Substitutions in a minibinder against Rpo11

The target is the archaeal DNA-directed RNA polymerase subunit Rpo11.

Target sequence: MSELKVEKKDKNHVEITFVGEDIAFVHAIRDIVSEEEEVEFAAVKQEHIEIGDPILIVKTKKGDPVAIVSKAAGKLSKQAADLAKSL

Starting binder, 72 residues: MSEFEELRRAIDETKRTIRRILRRNGFRLSPAILSAAYRALREFRRNRGKLSSDDVKRAFFEALEEAEEEDQ

The two are predicted to dock like this:
Amino acid sequence: MSELKVEKKDKNHVEITFVGEDIAFVHAIRDIVSEEEEVEFAAVKQEHIEIGDPILIVKTKKGDPVAIVSKAAGKLSKQAADLAKSL
Amino acid sequence: MSEFEELRRAIDETKRTIRRILRRNGFRLSPAILSAAYRALREFRRNRGKLSSDDVKRAFFEALEEAEEEDQ
Repeated sequence: MSELKVEKKDKNHVEITFVGEDIAFVHAIRDIVSEEEEVEFAAVKQEHIEIGDPILIVKTKKGDPVAIVSKAAGKLSKQAADLAKSL
Repeated sequence: MSEFEELRRAIDETKRTIRRILRRNGFRLSPAILSAAYRALREFRRNRGKLSSDDVKRAFFEALEEAEEEDQ
């Protein structure tokens, strides 16, 4: 089960900690988030090298950054499902 | 919050799907191999529409085999 700590800094700025998650997975989400036109900035930060919980930072020009991250995660899920189907 | 639940569910579905793919194809579920699978998904998205289905499959398994060799 995924554990998330969501910290909404303001209406256009969220920081989501992916507790115990592989940073490579969080980068996959960041890539999709950064494709959205409403997104000004998306980055992944790691508090501790190799062991720390990665933090996804999203700032939007407009729109709810949490909703944008959720949409991006849904796109990644669909991508994984499509891959599974083609194998 | 329902929007946080949707995010968590999408994450869990993605991870469950990747693990299923790995198990069905004889790969271990080590951190190194899981990381390679996630990196491969990033590459496929970056190249979506540029690769045939056979090319995607080949590249995916090549990446996983490389990770498995390094993982020992």

All structures and effects described here come from computational prediction, and none has been measured.

The first candidate makes the substitution E13Q in helix 1 of the starting binder, its parent, where the glutamate hydrogen-bonds to target S77. When E13Q is introduced, the predicted complex is about as tight as before. The glutamine only grazes S77, which suggests that the bond is dispensable.

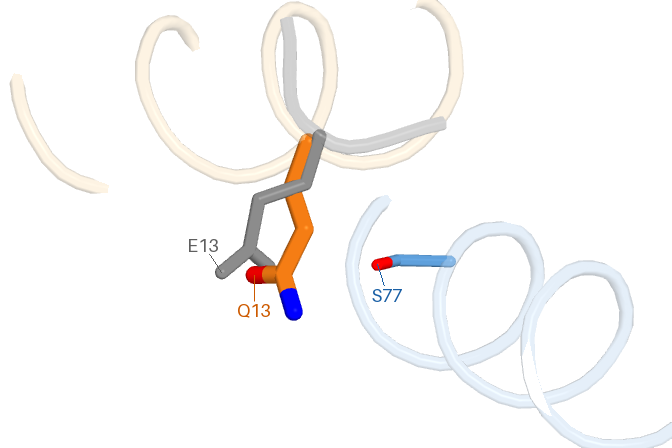
E13Q beside target S77, with the old side chain in gray, the new one in orange and target residues in blue. Throughout, dashed lines are the polar contacts of just the one model drawn; some don't hold up in repeat predictions, and the text doesn't count them.

E3Y+L41I replaces a glutamate that brushes target V66 and a helix 2 leucine that meets target Q79 through packing and a backbone hydrogen bond. According to the prediction, the pair makes the binder worse at holding the target. Y3 bonds to target D64 and rests on V66, while I41 moves to target A80 and L83. Either substitution could be responsible.

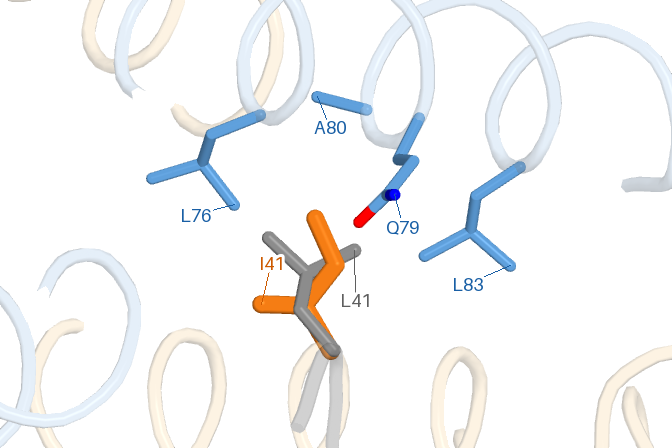
L41I with target L76, Q79, A80 and L83.

R8P removes a helix 1 arginine that lies against target S2 and bonds to its backbone. The computed effect on binding is neutral. P8 touches target L4 instead. Proline usually strains a helix, but no net cost shows here.

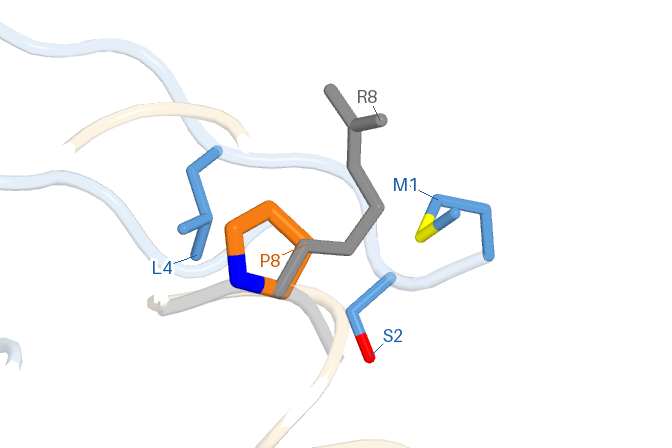
R8P with target M1, S2 and L4.

R42Y changes a helix 2 arginine that rests on target H27 and A28 and forms a salt bridge with D31. With the tyrosine, the modelled complex is weaker. Y42 touches the same residues, and binder R45 takes up a salt bridge with D31. A rigid, bulky ring may suit this partly polar patch poorly.

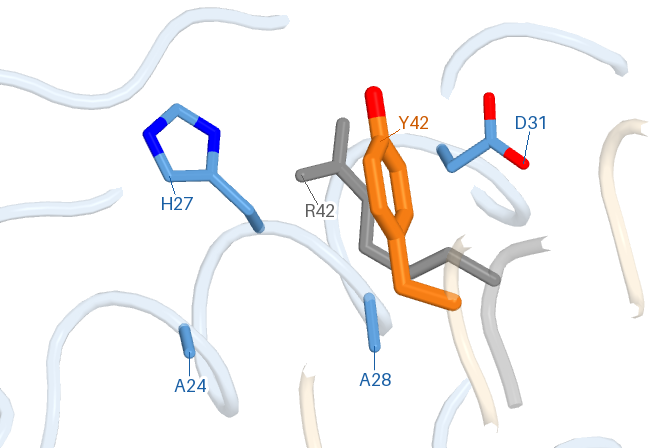
R42Y with target A24, H27, A28 and D31.

S35I+K57L alters a helix 2 serine hydrogen-bonded to target D22 and a helix 3 lysine lying against target L87. The prediction is a far poorer hold on the target. L57 meets target S86 and L87, but I35 cannot make the serine's bond, binder Y38 leaves D22, and binder R46 loses its salt bridge to target D31. Disruption around D22 is a plausible cause, though neither substitution is tested alone.

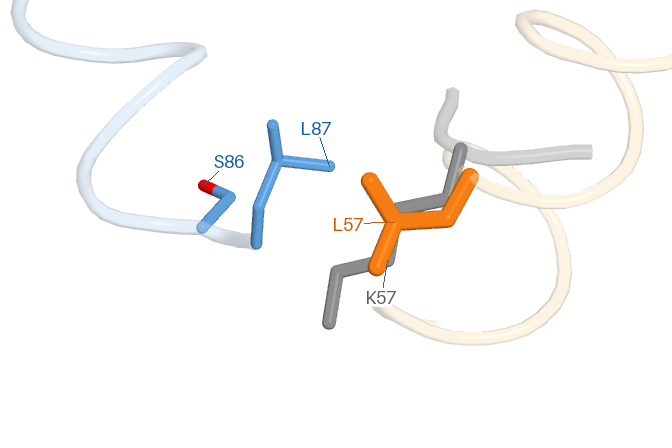
K57L with target S86 and L87.

D12H+E13Q replaces an aspartate that touches target M1 and hydrogen-bonds to S2, along with the glutamate bonded to target S77. The call on predicted binding is neutral. Neither new residue keeps a stable contact, and binder R8 moves its hydrogen bond from the backbone of target S2 to that of L4. These polar contacts on helix 1 appear to add little.

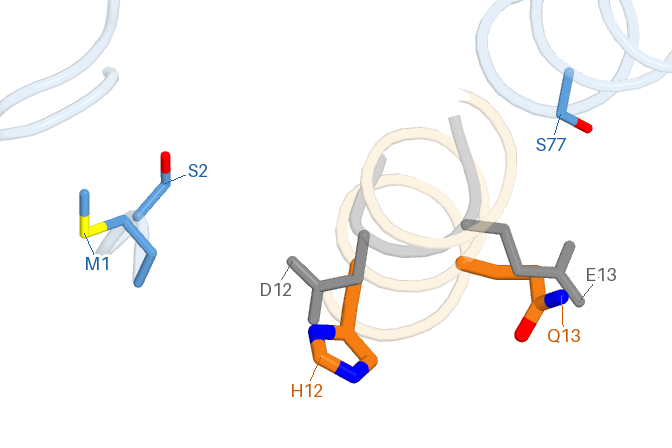
D12H+E13Q with target M1, S2 and S77.

S35Q+L41Q puts glutamines in place of the serine bonded to target D22 and the leucine against target Q79. When both are introduced, the predicted complex is much weaker. Q35 loses the bond, Q41 sits on target A80 and L83, and binder F60 and F61 lose their packing against target L83 and L87, respectively. The missing bond and a polar amide on a nonpolar surface may both contribute.

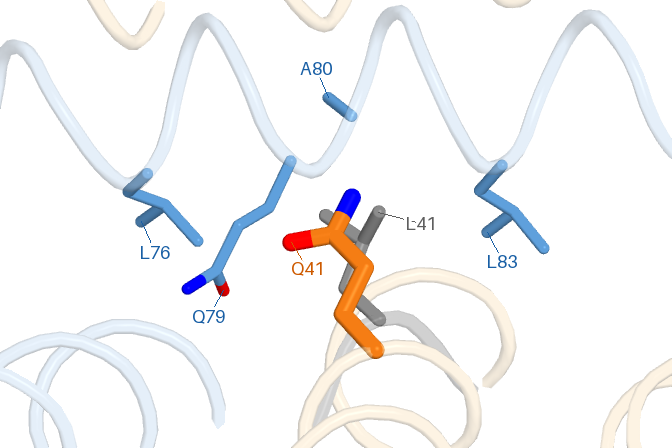
L41Q with target L76, Q79, A80 and L83.

A10N+D12H changes an alanine resting on target A73 and the aspartate at target M1 and S2. According to the prediction, the binder holds the target about as well as the parent does. N10 keeps A73, adds target G74 and bonds to the backbone of S70, while H12 again finds no lasting partner. Position 10 seems to have room for a somewhat larger, polar residue.

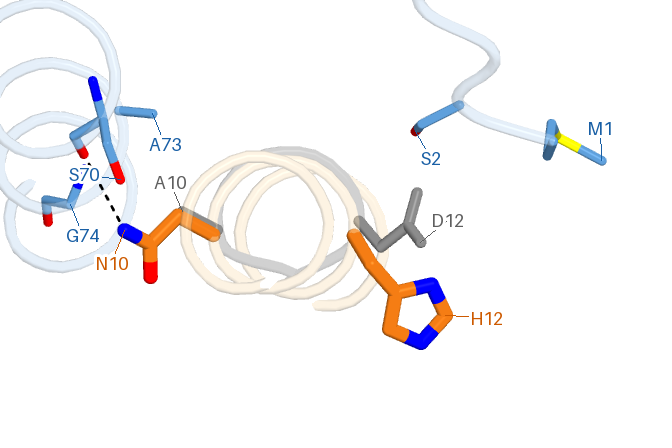
A10N+D12H with target M1, S2, S70, A73 and G74.

L34K+L41R places positive charges on helix 2, where L34 skims target D22 and L41 meets target Q79. The computed effect on binding is strongly unfavorable. The binder cannot be placed reliably on the target, so there are no trustworthy contacts to explain the result.

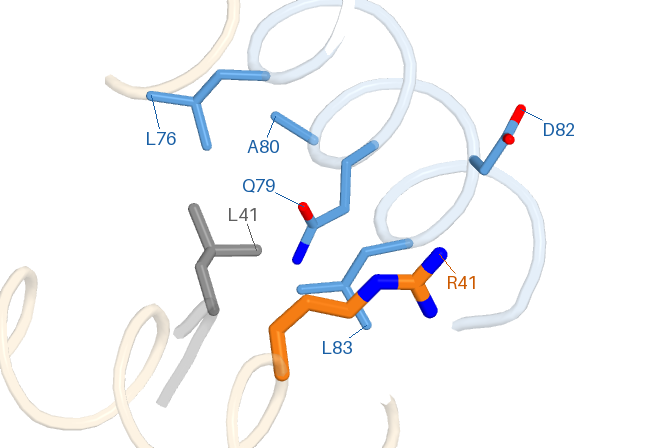
L41R, with the candidate overlaid on the parent's pose, near target L76, Q79, A80, D82 and L83.

Y38A removes a helix 2 ring that covers target D22, A24 and F25. With alanine there, the modelled complex is weaker. A38 still touches A24 and F25 but not D22, and binder I11 shifts from target F25 to I29. The tyrosine probably fills space that a methyl group cannot.

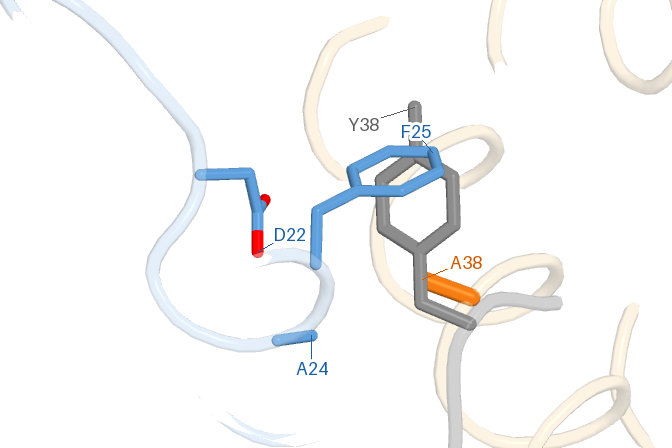
Y38A with target D22, A24 and F25.

L41H changes only the leucine next to target Q79. The prediction is that the binder holds the target less well. H41 reaches target L76, Q79, A80 and L83, without the backbone hydrogen bond. This surface is mostly nonpolar, so a polar ring is likely a poor match despite its broader contact.

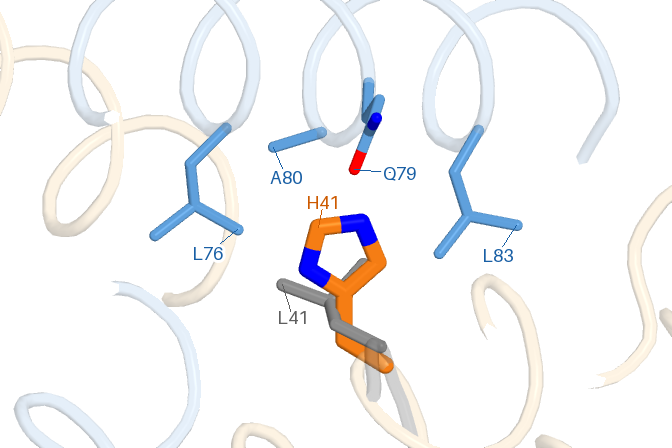
L41H with target L76, Q79, A80 and L83.

R42S shortens the residue that spans target H27, A28 and D31. The call on predicted binding is neutral. S42 stays on A28 and hydrogen-bonds to D31. The salt bridge at this position thus seems replaceable, and the cost of R42Y more likely comes from the ring than from the missing charge.

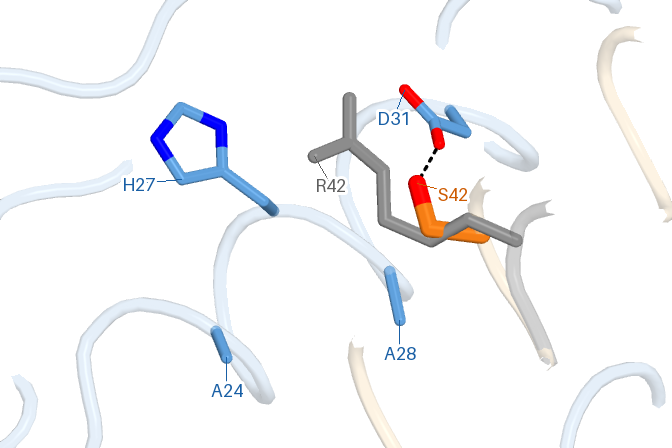
R42S with target A24, H27, A28 and D31.

F60W enlarges a helix 3 ring that sits on target L83 and L87. When it is introduced, the predicted complex is about as tight as the parent's. W60 covers the same leucines, so either aromatic appears to serve. Binder L41 loses its contacts with target Q79, which suggests that they are not essential.

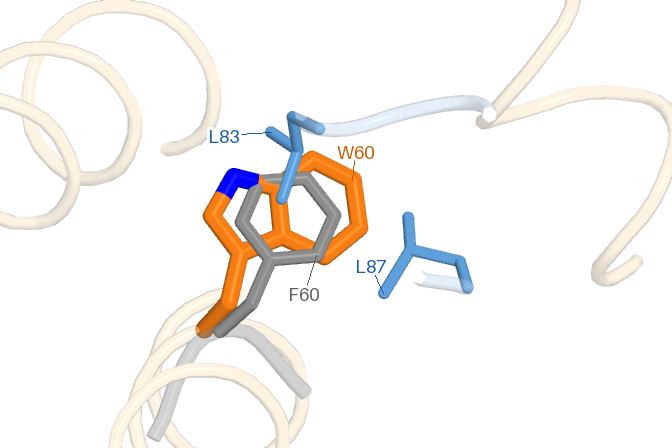
F60W with target L83 and L87.

T17D replaces a helix 1 threonine that touches target A80. According to the prediction, the binder is no better or worse at holding the target. D17 hydrogen-bonds to target S77, perhaps making up for the lost packing.

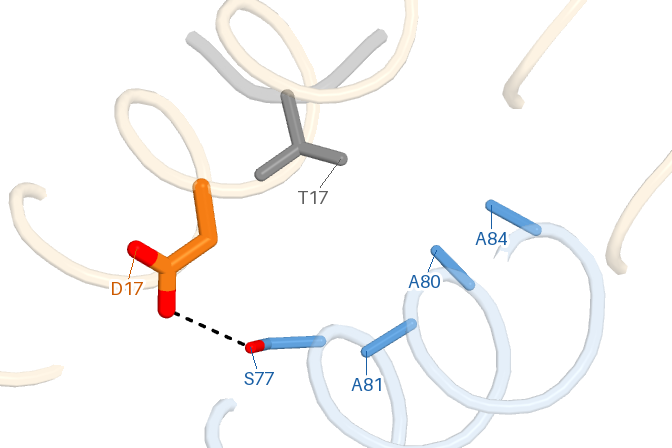
T17D with target S77, A80, A81 and A84.

L34I+L41R again changes the leucines near target D22 and Q79, this time keeping position 34 nonpolar. The computed effect on binding is strongly unfavorable. The binder shifts on the target: R41 has no stable partner, I34 grazes target A28, and binder S35 and Y38 both lose D22. Since both candidates with R41 fare so poorly, a charge beside the nonpolar patch is the likelier cause, although it is never isolated.

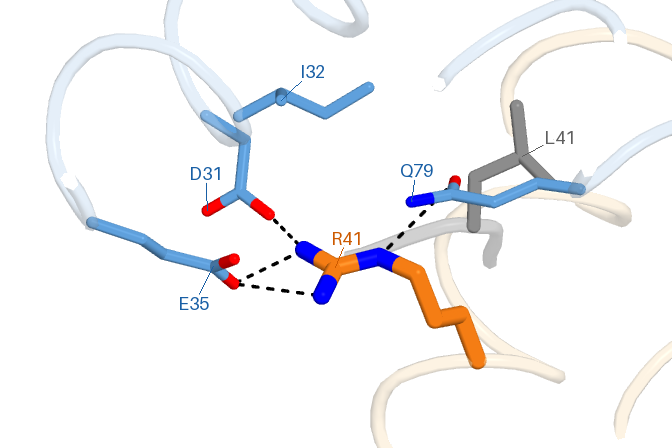
L41R, with the parent overlaid on the new pose, shown with target D31, I32, E35 and Q79.

F4L+L41I changes a helix 1 phenylalanine on target V6 and V66, together with the leucine at target Q79. With both in place, the modelled complex is about as tight as before. The binder's new L4 keeps only V6, and I41 rests on target L76 and A80. Isoleucine is evidently tolerable in this setting, which hints that the loss with E3Y+L41I involves the tyrosine or that particular pairing.

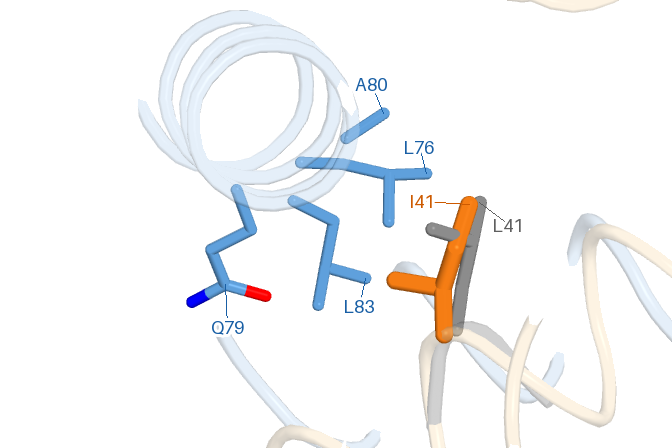
L41I with target L76, Q79, A80 and L83.

S53D+F61L, still made on the starting binder, alters helix 3, where S53 has no regular target contact and F61 leans on target L87. According to the prediction, the pair makes the binder better at holding the target, and this candidate becomes the parent. D53 also lacks a partner, L61 keeps L87, and binder I11 gains target I29. These contacts do not clearly explain the gain or show which substitution provides it.

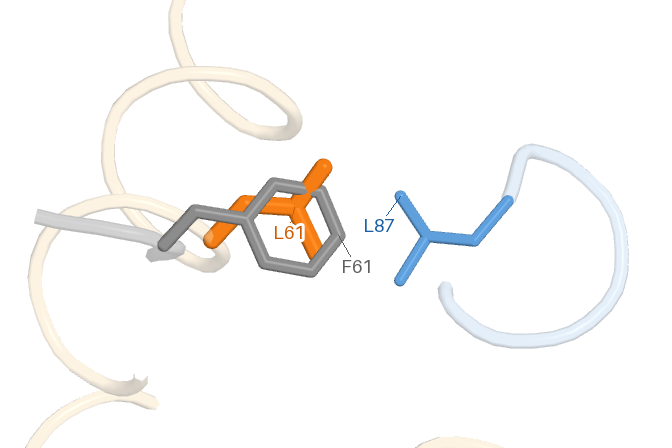
F61L with target L87.

L7F, made on the new parent, enlarges a helix 1 leucine set among target L4, V69 and S70. The call on predicted binding is neutral, and the parent is kept. F7 additionally reaches target I16, F18, I29 and A73, while binder L41 leaves target Q79 and binder R48 loses a salt bridge to target E35. The pocket seems to accept a ring without rewarding it.

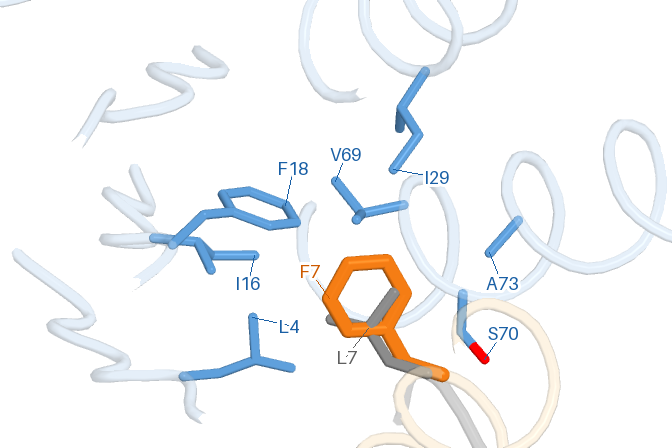
L7F with target L4, I16, F18, I29, V69, S70 and A73.

N25L replaces a helix 1 asparagine that only just reaches target L87. When it is introduced, the predicted complex is tighter, and the substitution is kept. L25 is likewise only marginally in touch with L87, but binder R24 gains a hydrogen bond to the backbone of target A84, and binder L61 comes off L87. The benefit may be indirect, perhaps through leucine's greater preference for a helix.

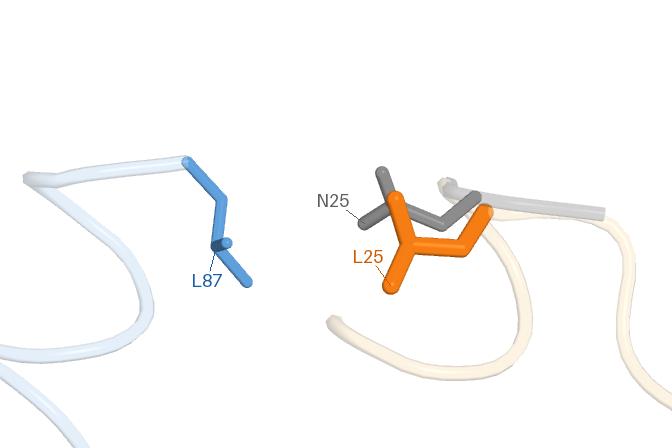
N25L with target L87.

The best design overall carries N25L+S53D+F61L and is predicted to bind far better than the starting binder, with a confidently modelled interface.

Final sequence: MSEFEELRRAIDETKRTIRRILRRLGFRLSPAILSAAYRALREFRRNRGKLSDDDVKRAFLEALEEAEEEDQ

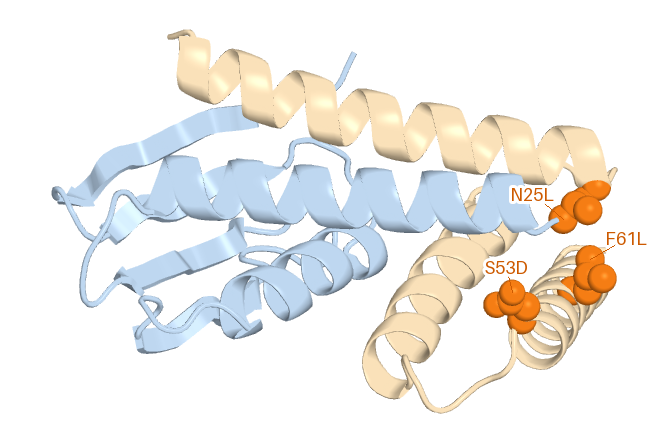
The final complex, with the target in pale blue, the binder in pale orange and the side chains of N25L+S53D+F61L as orange spheres.

The predictions favor a binder that covers this target's nonpolar surface: L7 and I11 around target L4, T14 and Y38 on target F25, and I21 and F60 on target L83. Helix 2 is the most sensitive part tested. Position 38 does better with tyrosine than with alanine, and position 41 prefers an aliphatic side chain, either leucine or in some settings isoleucine. S35 and its bond to target D22 look worth keeping, though the evidence comes only from paired substitutions. Binder arginines complement target D31 and E35, and at position 42 a small hydrogen-bonding residue does about as well.

The substitutions to avoid are polar or charged residues at binder position 41, tyrosine at 42, alanine at 38 and probably larger side chains at 35. The polar contacts at positions 8, 12 and 13 tolerate change, and extra bulk at 7 or 60 brings no predicted benefit. At the margin of the interface, the predictions favor leucine at 25, and aspartate at 53 together with leucine at 61.